Designing a nanobody against a DM13 domain-containing protein

The target is a DM13 domain-containing protein from Bacteroidota, possibly just one domain of it. Its site combines loops with a stretch of helix and an adjoining strand.

Target sequence: MNGHKQFYRLSLLILFLNIAVNANAQADKTLYQGAFEADSYFTTFEGSWKIVQNDEQLYVVLGNDFKAKKAPDLQIFLSKLVLDDINGKNAASKGAPLLVAKLDTFKGNARYKIPGNPDLSLYRSIIIHCVEYSKLWGGANLK

Starting nanobody sequence: DVQLQASGGGSVQAGGSLRLSCVASQNISDLDVVGWYRQVPGSQRERVALIIDRYIIYAGSVEGRFTISRDNAKNSIYLQMNNLKPEDSAVYYCRAWSGVHYWGQGTQVTVSS

The two are predicted to dock like this:
């Protein structure tokens, strides 16, 4: 009598639920926000910014309305000076400013991690400064 | 691709003047940085003057003697060079930047004492 060899293809789907996906993932917490004030030499520098906390990390977030006149070496700093005391000669040097990032886009939304998880209470302003040309594009005081 | 054509070089006596011109192949209002560099043989190109929006940069050695300007209607960038000195002798290049660098052909400036 012929035995039918039935091969059951049991796909052993071992579903490892080792996913530590947290269903209550943290949203951005806004710590500071505002709009940039342009240096008088620039007709194209504007937009909103935030400093946010997410999962114990700090970020600078540029809004969809962000626009900046392009240059090869535009950088974001947190400064210990208020905006009115900052100029192209002191922006990158005076008071140990924190370099956040070099801009890689000049229009629209962007997100930059703030290095070193700093104590933000030590800083007075956010600025965008061209290091190569020693020229401040503008900034805003942290409020 | 942006093409830049510089002209207006020549020979002058010390204390003389020249005006350099640079014509761009596209609208210069679409270029983020425009300006002039110069090079003496055996040296790197050095910045002479740049325009970024309303901001103008001059090399310290030419400030007060050279004036950069642009005419968007003519797609042209100019360098007015007054009170020329022998040390201003070089090949002058116009330059643009809009994410990448664009260089014109040079124009020779020779200043005799």
């Amino acid at each position: 009598m012929n035995g039918h060899k039935q091969f059951y293809r049991l796909s052993l789907l071992i579903l490892f639920l080792n996913i530590a996906v947290n269903a209550n993932a943290q949203a951005d917490k806004t710590l500071y926000q505002g709009a940039f004030e342009a240096d008088s030499y620039f007709t194209t520098f504007e937009g909103s910014w935030k400093i946010v906390q997410n999962d114990e990390q700090l970020y600078v977030v540029l809004g969809n309305d962000f626009k900046a006149k392009k240059a090869p070496d535009l950088q974001i700093f947190l400064s210990k000076l208020v905006l009115d005391d900052i100029n192209g000669k002191n922006a990158a040097s005076k008071g140990a400013p924190l370099l956040v990032a070099k801009l890689d886009t000049f229009k629209g939304n962007a997100r930059y991690k703030i290095p070193g998880n700093p104590d933000l209470s030590l800083y007075r302003s956010i600025i965008i400064h061209c290091v190569e040309y020693s020229k401040l594009w503008g900034g805003a005081n942290l409020k | 691709d942006v093409q830049l054509q510089a002209s207006g070089g020549g020979s002058v006596q010390a204390g003389g003047s020249l005006r350099l011109s640079c014509v761009a192949s596209q609208n210069i209002s679409d270029l983020d940085v425009v300006g002039w560099y110069r090079q003496v043989p055996g040296s790197q190109r050095e910045r002479v003057a740049l325009i970024i929006d309303r901001y103008i940069i001059y090399a310290g050695s030419v400030e007060g003697r050279f004036t950069i300007s642009r005419d968007n209607a003519k797609n042209s960038i100019y360098l007015q060079m007054n009170n020329l000195k022998p040390e201003d002798s070089a090949v002058y290049y116009c330059r643009a930047w809009s994410g990448v660098h664009y260089w014109g052909q040079g124009t020779q400036v020779t200043v005799s004492s």

Numbering runs sequentially along each chain rather than by an antibody scheme. All structures and outcomes here are computed predictions, untested by experiment.

Initially, binder V33, L50, I52, I57 and R95 surround target Y133 on the helix. Binder D53, R54 and Y55 in CDR2 meet the target's Y41–T43 loop, while binder D32 in CDR1 and W97 in CDR3 meet its K69–P72 loop. Each trial makes replacements in the parent, the best design so far.

Trial 1. Q: Would dropping I28L/R54F mean missing a better predicted binder? A: No, predicted binding falls sharply. In the parent, binder I28 in CDR1 has no lasting contact, whereas R54 forms a backbone hydrogen bond with target Y41 and lies against Y41 and T43. The variant cannot be placed reliably on the target, so contacts cannot show which replacement is responsible.

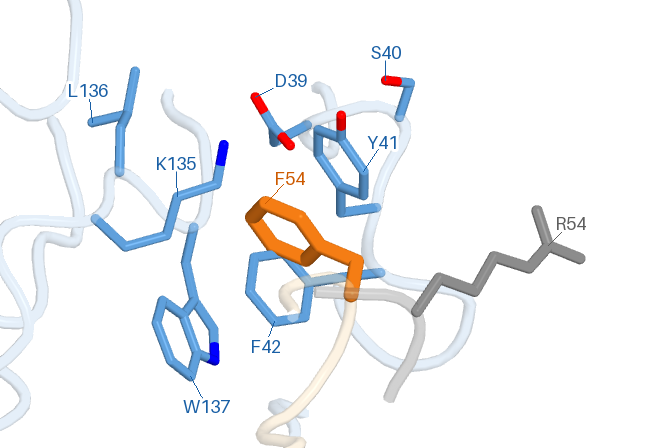
R54F laid onto the parent's pose near target Y41, F42 and K135, with the old side chain gray, the new one orange and target residues blue. In every panel, a dashed line is a polar contact in that particular model; the text counts only contacts that most of the models share.

Trial 2. Q: Where does D32S/R54Y stand relative to the parent in predicted binding? A: Far behind. Serine removes the charge that binder D32 uses in a salt bridge to target K69, and tyrosine puts a rigid ring in place of the flexible arginine beside target Y41. Either could matter, but no dependable model of the complex emerges.

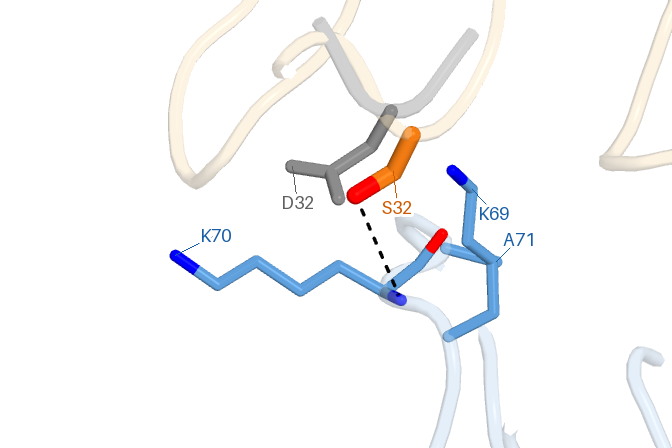
D32S beside target K69, K70 and A71.

Trial 3. Q: Does L31F/D32E/L50T reduce predicted binding? A: Yes, greatly. Binder L31, which only grazes target K69, becomes bulkier, and D32 keeps its charge but lengthens. Binder L50, against target Y133, becomes smaller and more polar. The variant's position is uncertain, leaving the cause unresolved.

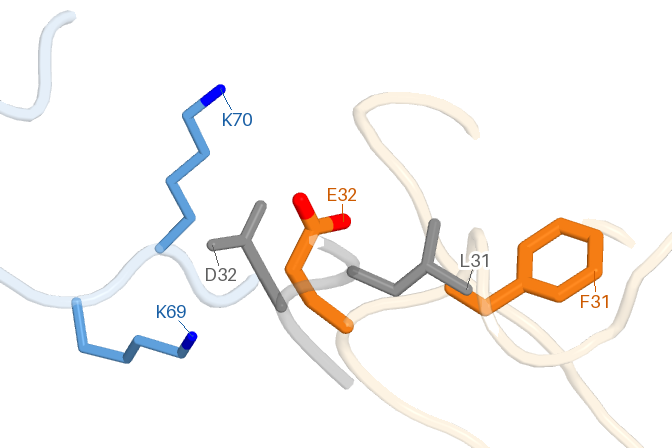
D32E and L31F near target K69 and K70.

Trial 4. Q: Is H101Y expected to make a weaker binder? A: No, a stronger one, and it becomes the parent. Binder H101 in CDR3 has no consistent contact, but tyrosine rests on target P72 and hydrogen-bonds to target E132. Its longer reach appears to suit this spot, offering a ring to the proline and a hydroxyl to the carboxylate.

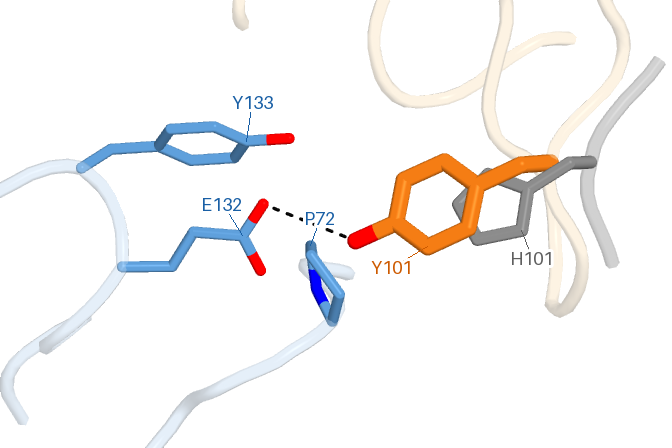
H101Y with target P72, E132 and Y133.

Trial 5. Q: Would leaving out L50V/Y55W mean missing a better predicted binder? A: Yes, predicted binding improves, and both replacements join H101Y in the parent. These CDR2 positions keep their partners: target Y133 for V50, and target Y41 and K135 for W55. Elsewhere, binder framework residue R47 meets target Y133, binder R95 gains a salt bridge to target E132, and binder W97 reaches target F106. The smaller aliphatic group and broader ring may let the nanobody settle more closely, though neither earns separate credit.

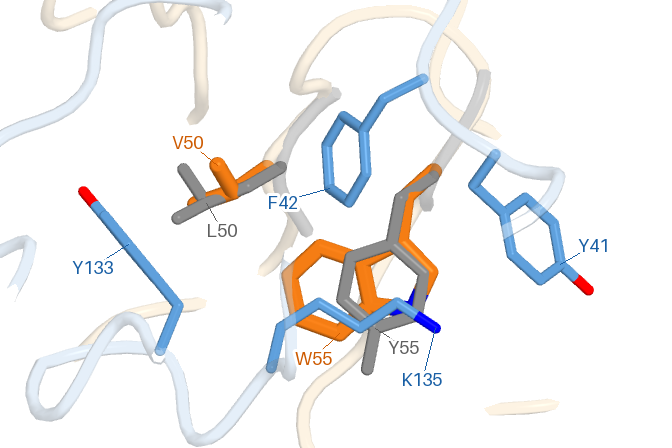
Y55W and L50V with target Y41, F42, Y133 and K135.

Trial 6. Q: How does D32N/D53A/W97Y compare with the parent in predicted binding? A: It trails by a wide margin. The binder loses the charge facing target K69, the carboxylate beside target T43, and some of the ring surface covering target K70, A71, P72 and F106. Without a trustworthy bound structure, these remain only possible causes.

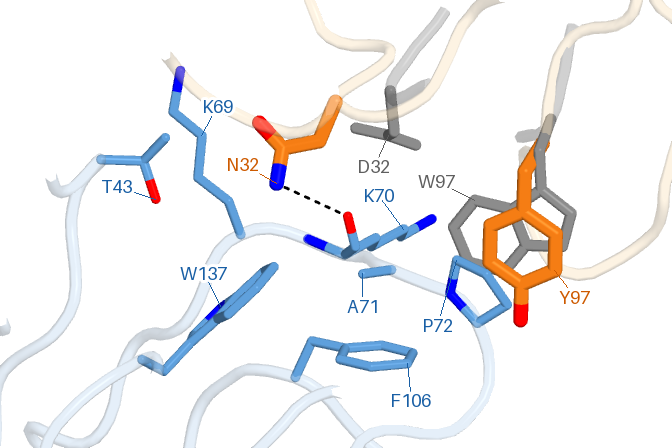
W97Y and D32N near target K69, K70, P72 and F106.

Trial 7. Q: Does D32W/I52V/R54T lower modelled binding? A: Yes, severely. Binder W32 spreads over target K69, A71, P72 and W137 but forfeits the salt bridge. The shorter V52 keeps target Y133 and loses W137, while T54 hardly reaches target Y41. Binder D53 also loses its bond to the target T43 backbone. The added CDR1 packing apparently cannot offset a loosened CDR2.

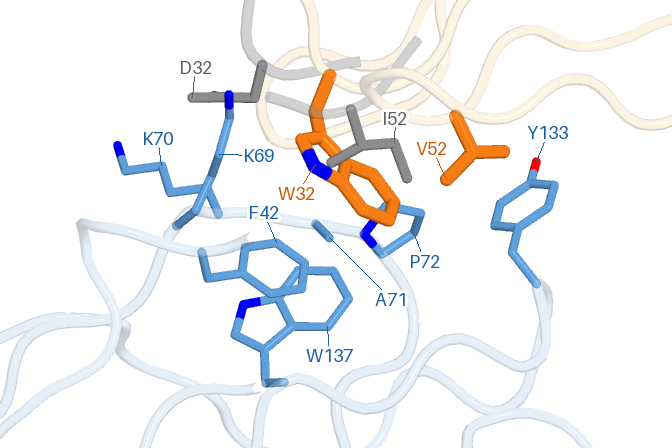
D32W and I52V with target K69, P72, Y133 and W137.

Trial 8. Q: Does V33I/R95N make a weaker predicted binder? A: Yes, weaker. Binder I33 touches target A71 and Y133 just as valine does. In CDR3, however, the short, neutral N95 gives up arginine's salt bridge to target E132 and hydrogen bond to Y133, and binder W97 leaves target F106. Losing arginine is the likelier cause, although it is not tested alone.

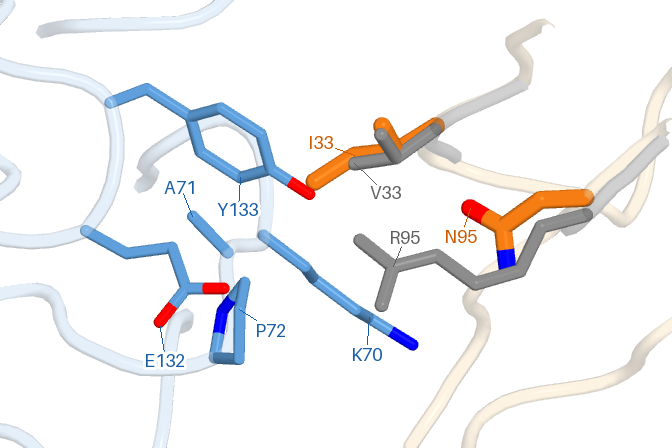
V33I and R95N near target A71, E132 and Y133.

Trial 9. Q: Would discarding I52Y/W55Y mean missing a better predicted binder? A: No, predicted binding drops steeply, and no convincing placement is found. Binder I52 sits against target Y133 and W137, where tyrosine may be too bulky. Since earlier parents accommodate Y55, suspicion falls mainly on I52Y, without proof.

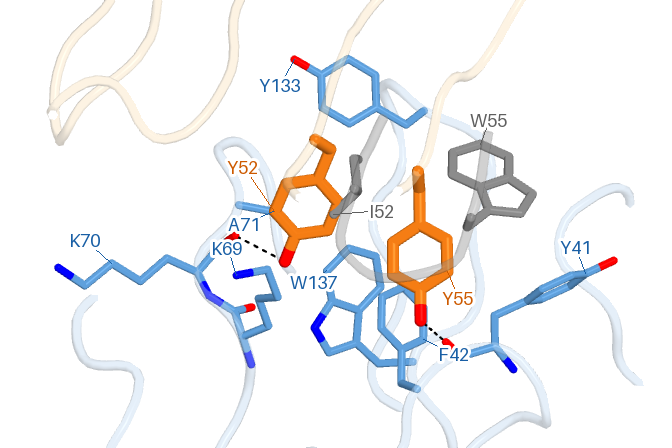
I52Y and W55Y near target Y41, F42, Y133 and W137.

Trial 10. Q: Where does R54G stand against the parent in predicted binding? A: Far behind it. Glycine only brushes target Y41, losing the backbone hydrogen bond and arginine's packing against target Y41 and T43. Neighbouring binder D53 also loses its hydrogen bonds to target T43. This suggests that, in this parent, R54 helps hold the loop in a shape that serves D53.

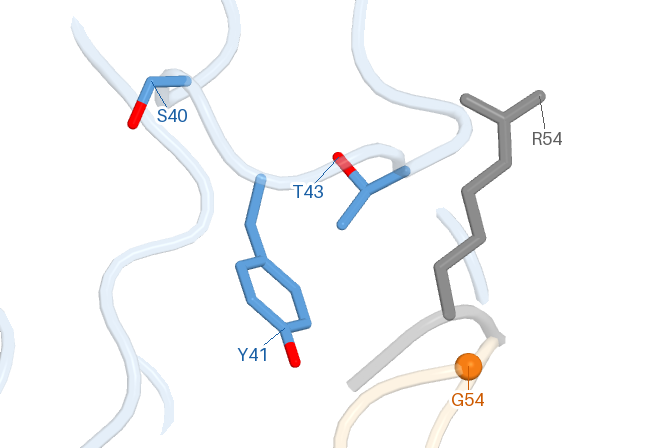
R54G beside target S40, Y41 and T43.

Trial 11. Q: Does V33T/D53N/W55Y reduce computed binding? A: Yes, by a lot. Binder T33 and Y55 add hydrogen bonds to target Y133 and K135, respectively. But N53 retains only target K69, losing F42 and T43, and the unchanged binder R54 separates from target Y41 and T43. New polar contacts seem insufficient to repay the release of this loop.

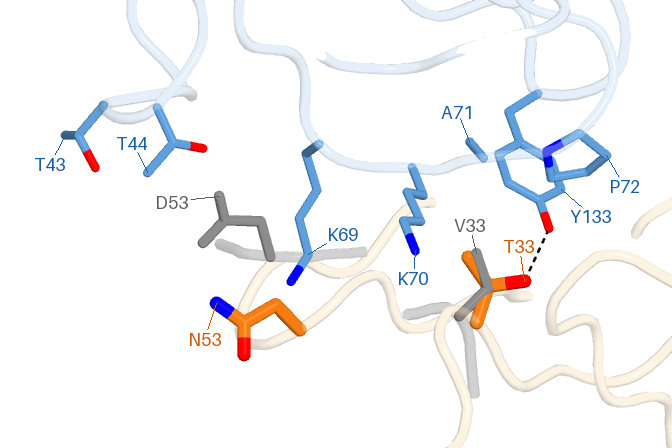
V33T and D53N with target T43, K69 and Y133.

Trial 12. Q: Is R54L/W97R predicted to weaken the binder? A: Yes, drastically. Leucine replaces the arginine beside target Y41, and a positive side chain replaces the CDR3 tryptophan lying across target K70–P72 and F106. Lost aromatic packing and repulsion from the lysine are plausible, but the modelled complex is too uncertain to confirm either.

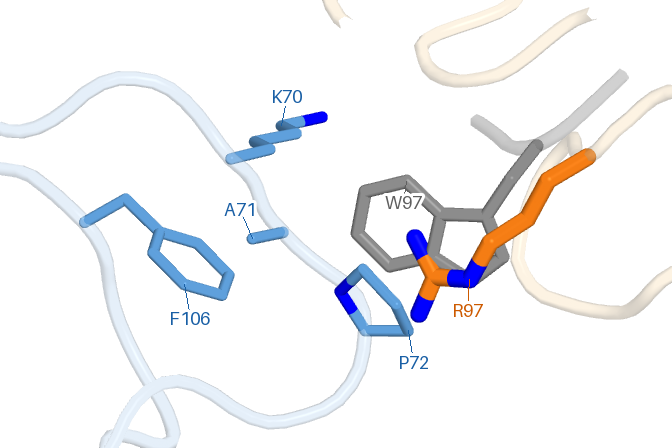
W97R near target K70, A71, P72 and F106.

Trial 13. Q: Would dropping D32Y/V33I/R54H mean overlooking a better predicted binder? A: No, predicted binding declines. Binder Y32 trades the salt bridge for hydrogen bonds to the backbone of target K70 and A71, and I33 keeps valine's partners. H54 bonds to the target Y41 backbone but lacks arginine's packing. Binder I52 also loses target W137, and D53 its bonds to target T43, so the CDR2 losses may outweigh the gains.

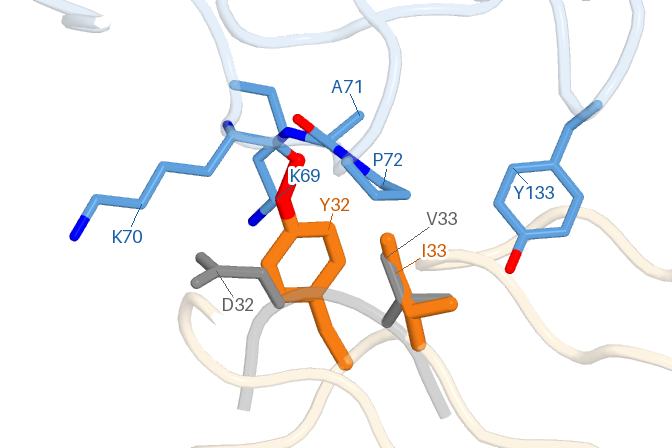
V33I and D32Y with target K69, K70, A71 and Y133.

Trial 14. Q: Where does R54F/W97Q place relative to the parent in expected binding? A: A long way behind. Phenylalanine replaces the arginine at target Y41, and glutamine cannot supply tryptophan's broad face against target P72 and F106. No reliable bound arrangement emerges. The result fits a need for binder W97, but does not isolate it.

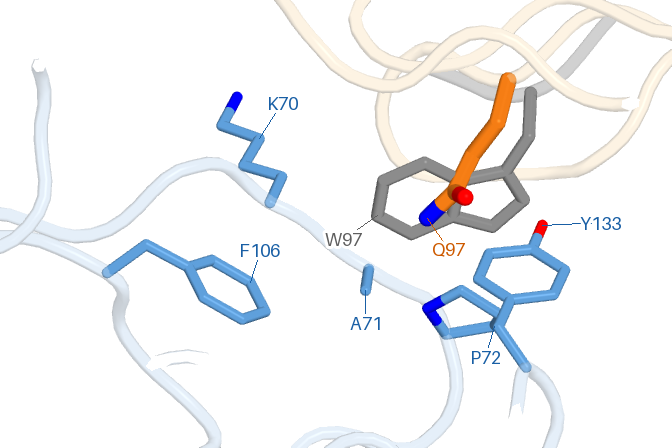
W97Q near target K70, P72, F106 and Y133.

Trial 15. Q: Does D32Y/D53L/Y101F reduce predicted binding? A: Yes, it does. Binder Y32 swaps the salt bridge for a bond to the target K70 backbone. L53 touches target K69 and W137 but leaves F42 and T43, while binder R54 shifts from target Y41 to F42. F101 keeps target P72 but, lacking a hydroxyl, loses the bond to E132. The new nonpolar contacts seem not to compensate for the polar ones lost.

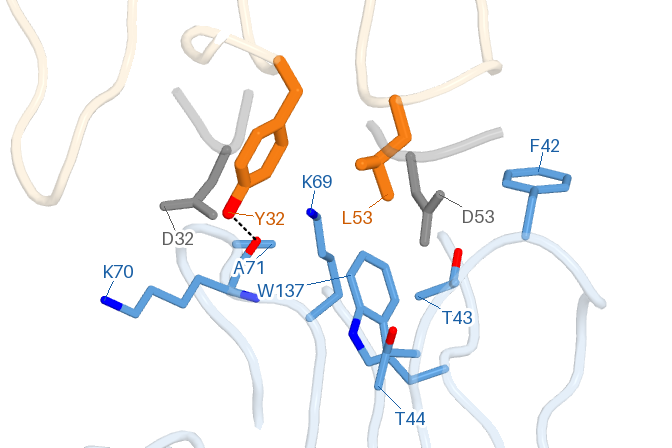
D53L and D32Y with target F42, T43, K69, K70 and W137.

Trial 16. Q: Does V50P make the binder weaker in the model? A: Yes, weaker. Proline still lies against target Y133, and contacts even appear elsewhere, including a hydrogen bond from binder Y37 to that tyrosine. The contacts do not explain the decline. Proline may strain the binder's backbone at the start of CDR2.

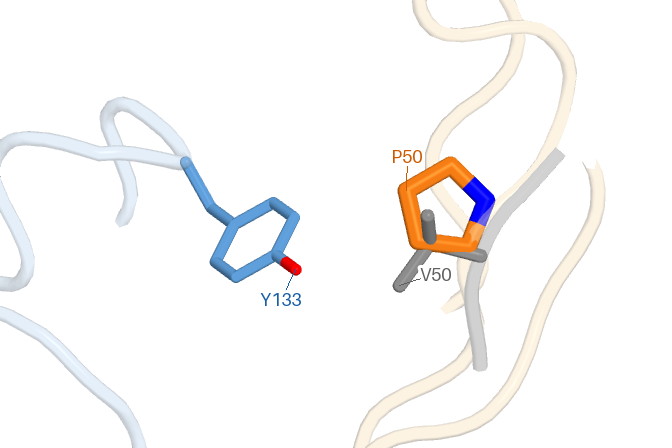
V50P beside target Y133.

Trial 17. Q: Would setting aside I28L/D53S/R54G mean missing a better predicted binder? A: Yes, predicted binding improves, and all three replacements are kept. Binder L28 stays out of contact. S53 exchanges aspartate's contacts for a hydrogen bond to the target F42 backbone, and G54 only skims that residue. Binder W55 moves from target Y41 onto F42 and T43, and binder V33 from target A71 to P72. Because R54G alone is very damaging in the same parent, its effect depends on its companions. Perhaps serine and glycine together let CDR2 settle differently, though a contribution from I28L cannot be excluded.

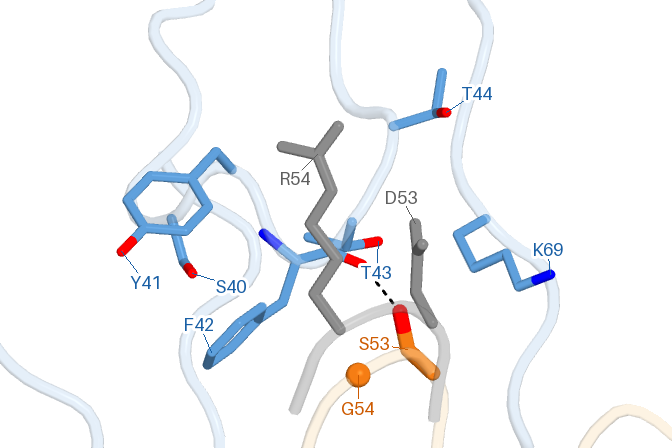
D53S and R54G with target Y41, F42, T43 and K69.

The best design overall carries I28L/L50V/D53S/R54G/Y55W/H101Y and is predicted to bind far better than the starting nanobody.

Final sequence: DVQLQASGGGSVQAGGSLRLSCVASQNLSDLDVVGWYRQVPGSQRERVAVIISGWIIYAGSVEGRFTISRDNAKNSIYLQMNNLKPEDSAVYYCRAWSGVYYWGQGTQVTVSS

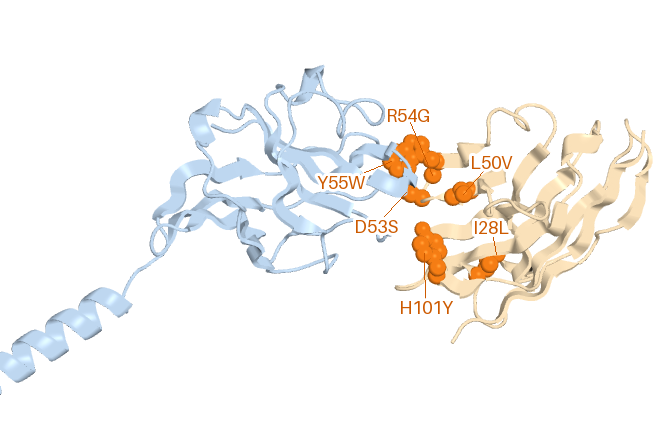
The whole final complex, with the target pale blue, the binder pale orange and side chains that differ from the start as orange spheres.

The predictions favor a binder that encloses target Y133 with aliphatic side chains at positions 33, 50, 52 and 57, supported by framework R47. They favor arginine at binder position 95 and tyrosine at 101 for polar bonds to target E132 and Y133. Tryptophans supply broad packing, with binder W97 over target K70–P72 and F106, and binder W55 over target F42, T43, K135 and W137.

At the target's Y41–T43 loop, binder positions 53 and 54 are best treated as a pair: serine with glycine is favored in the company of L28, whereas glycine alone is not. Aspartate remains at binder position 32 against target K70, although its salt bridge is absent from the final model and it is never replaced alone. The predictions argue against proline at binder position 50 and, less certainly because the replacements come in groups, against a bulky ring at 52 or giving up R95 or W97. Extra contacts by themselves do not ensure better predicted binding.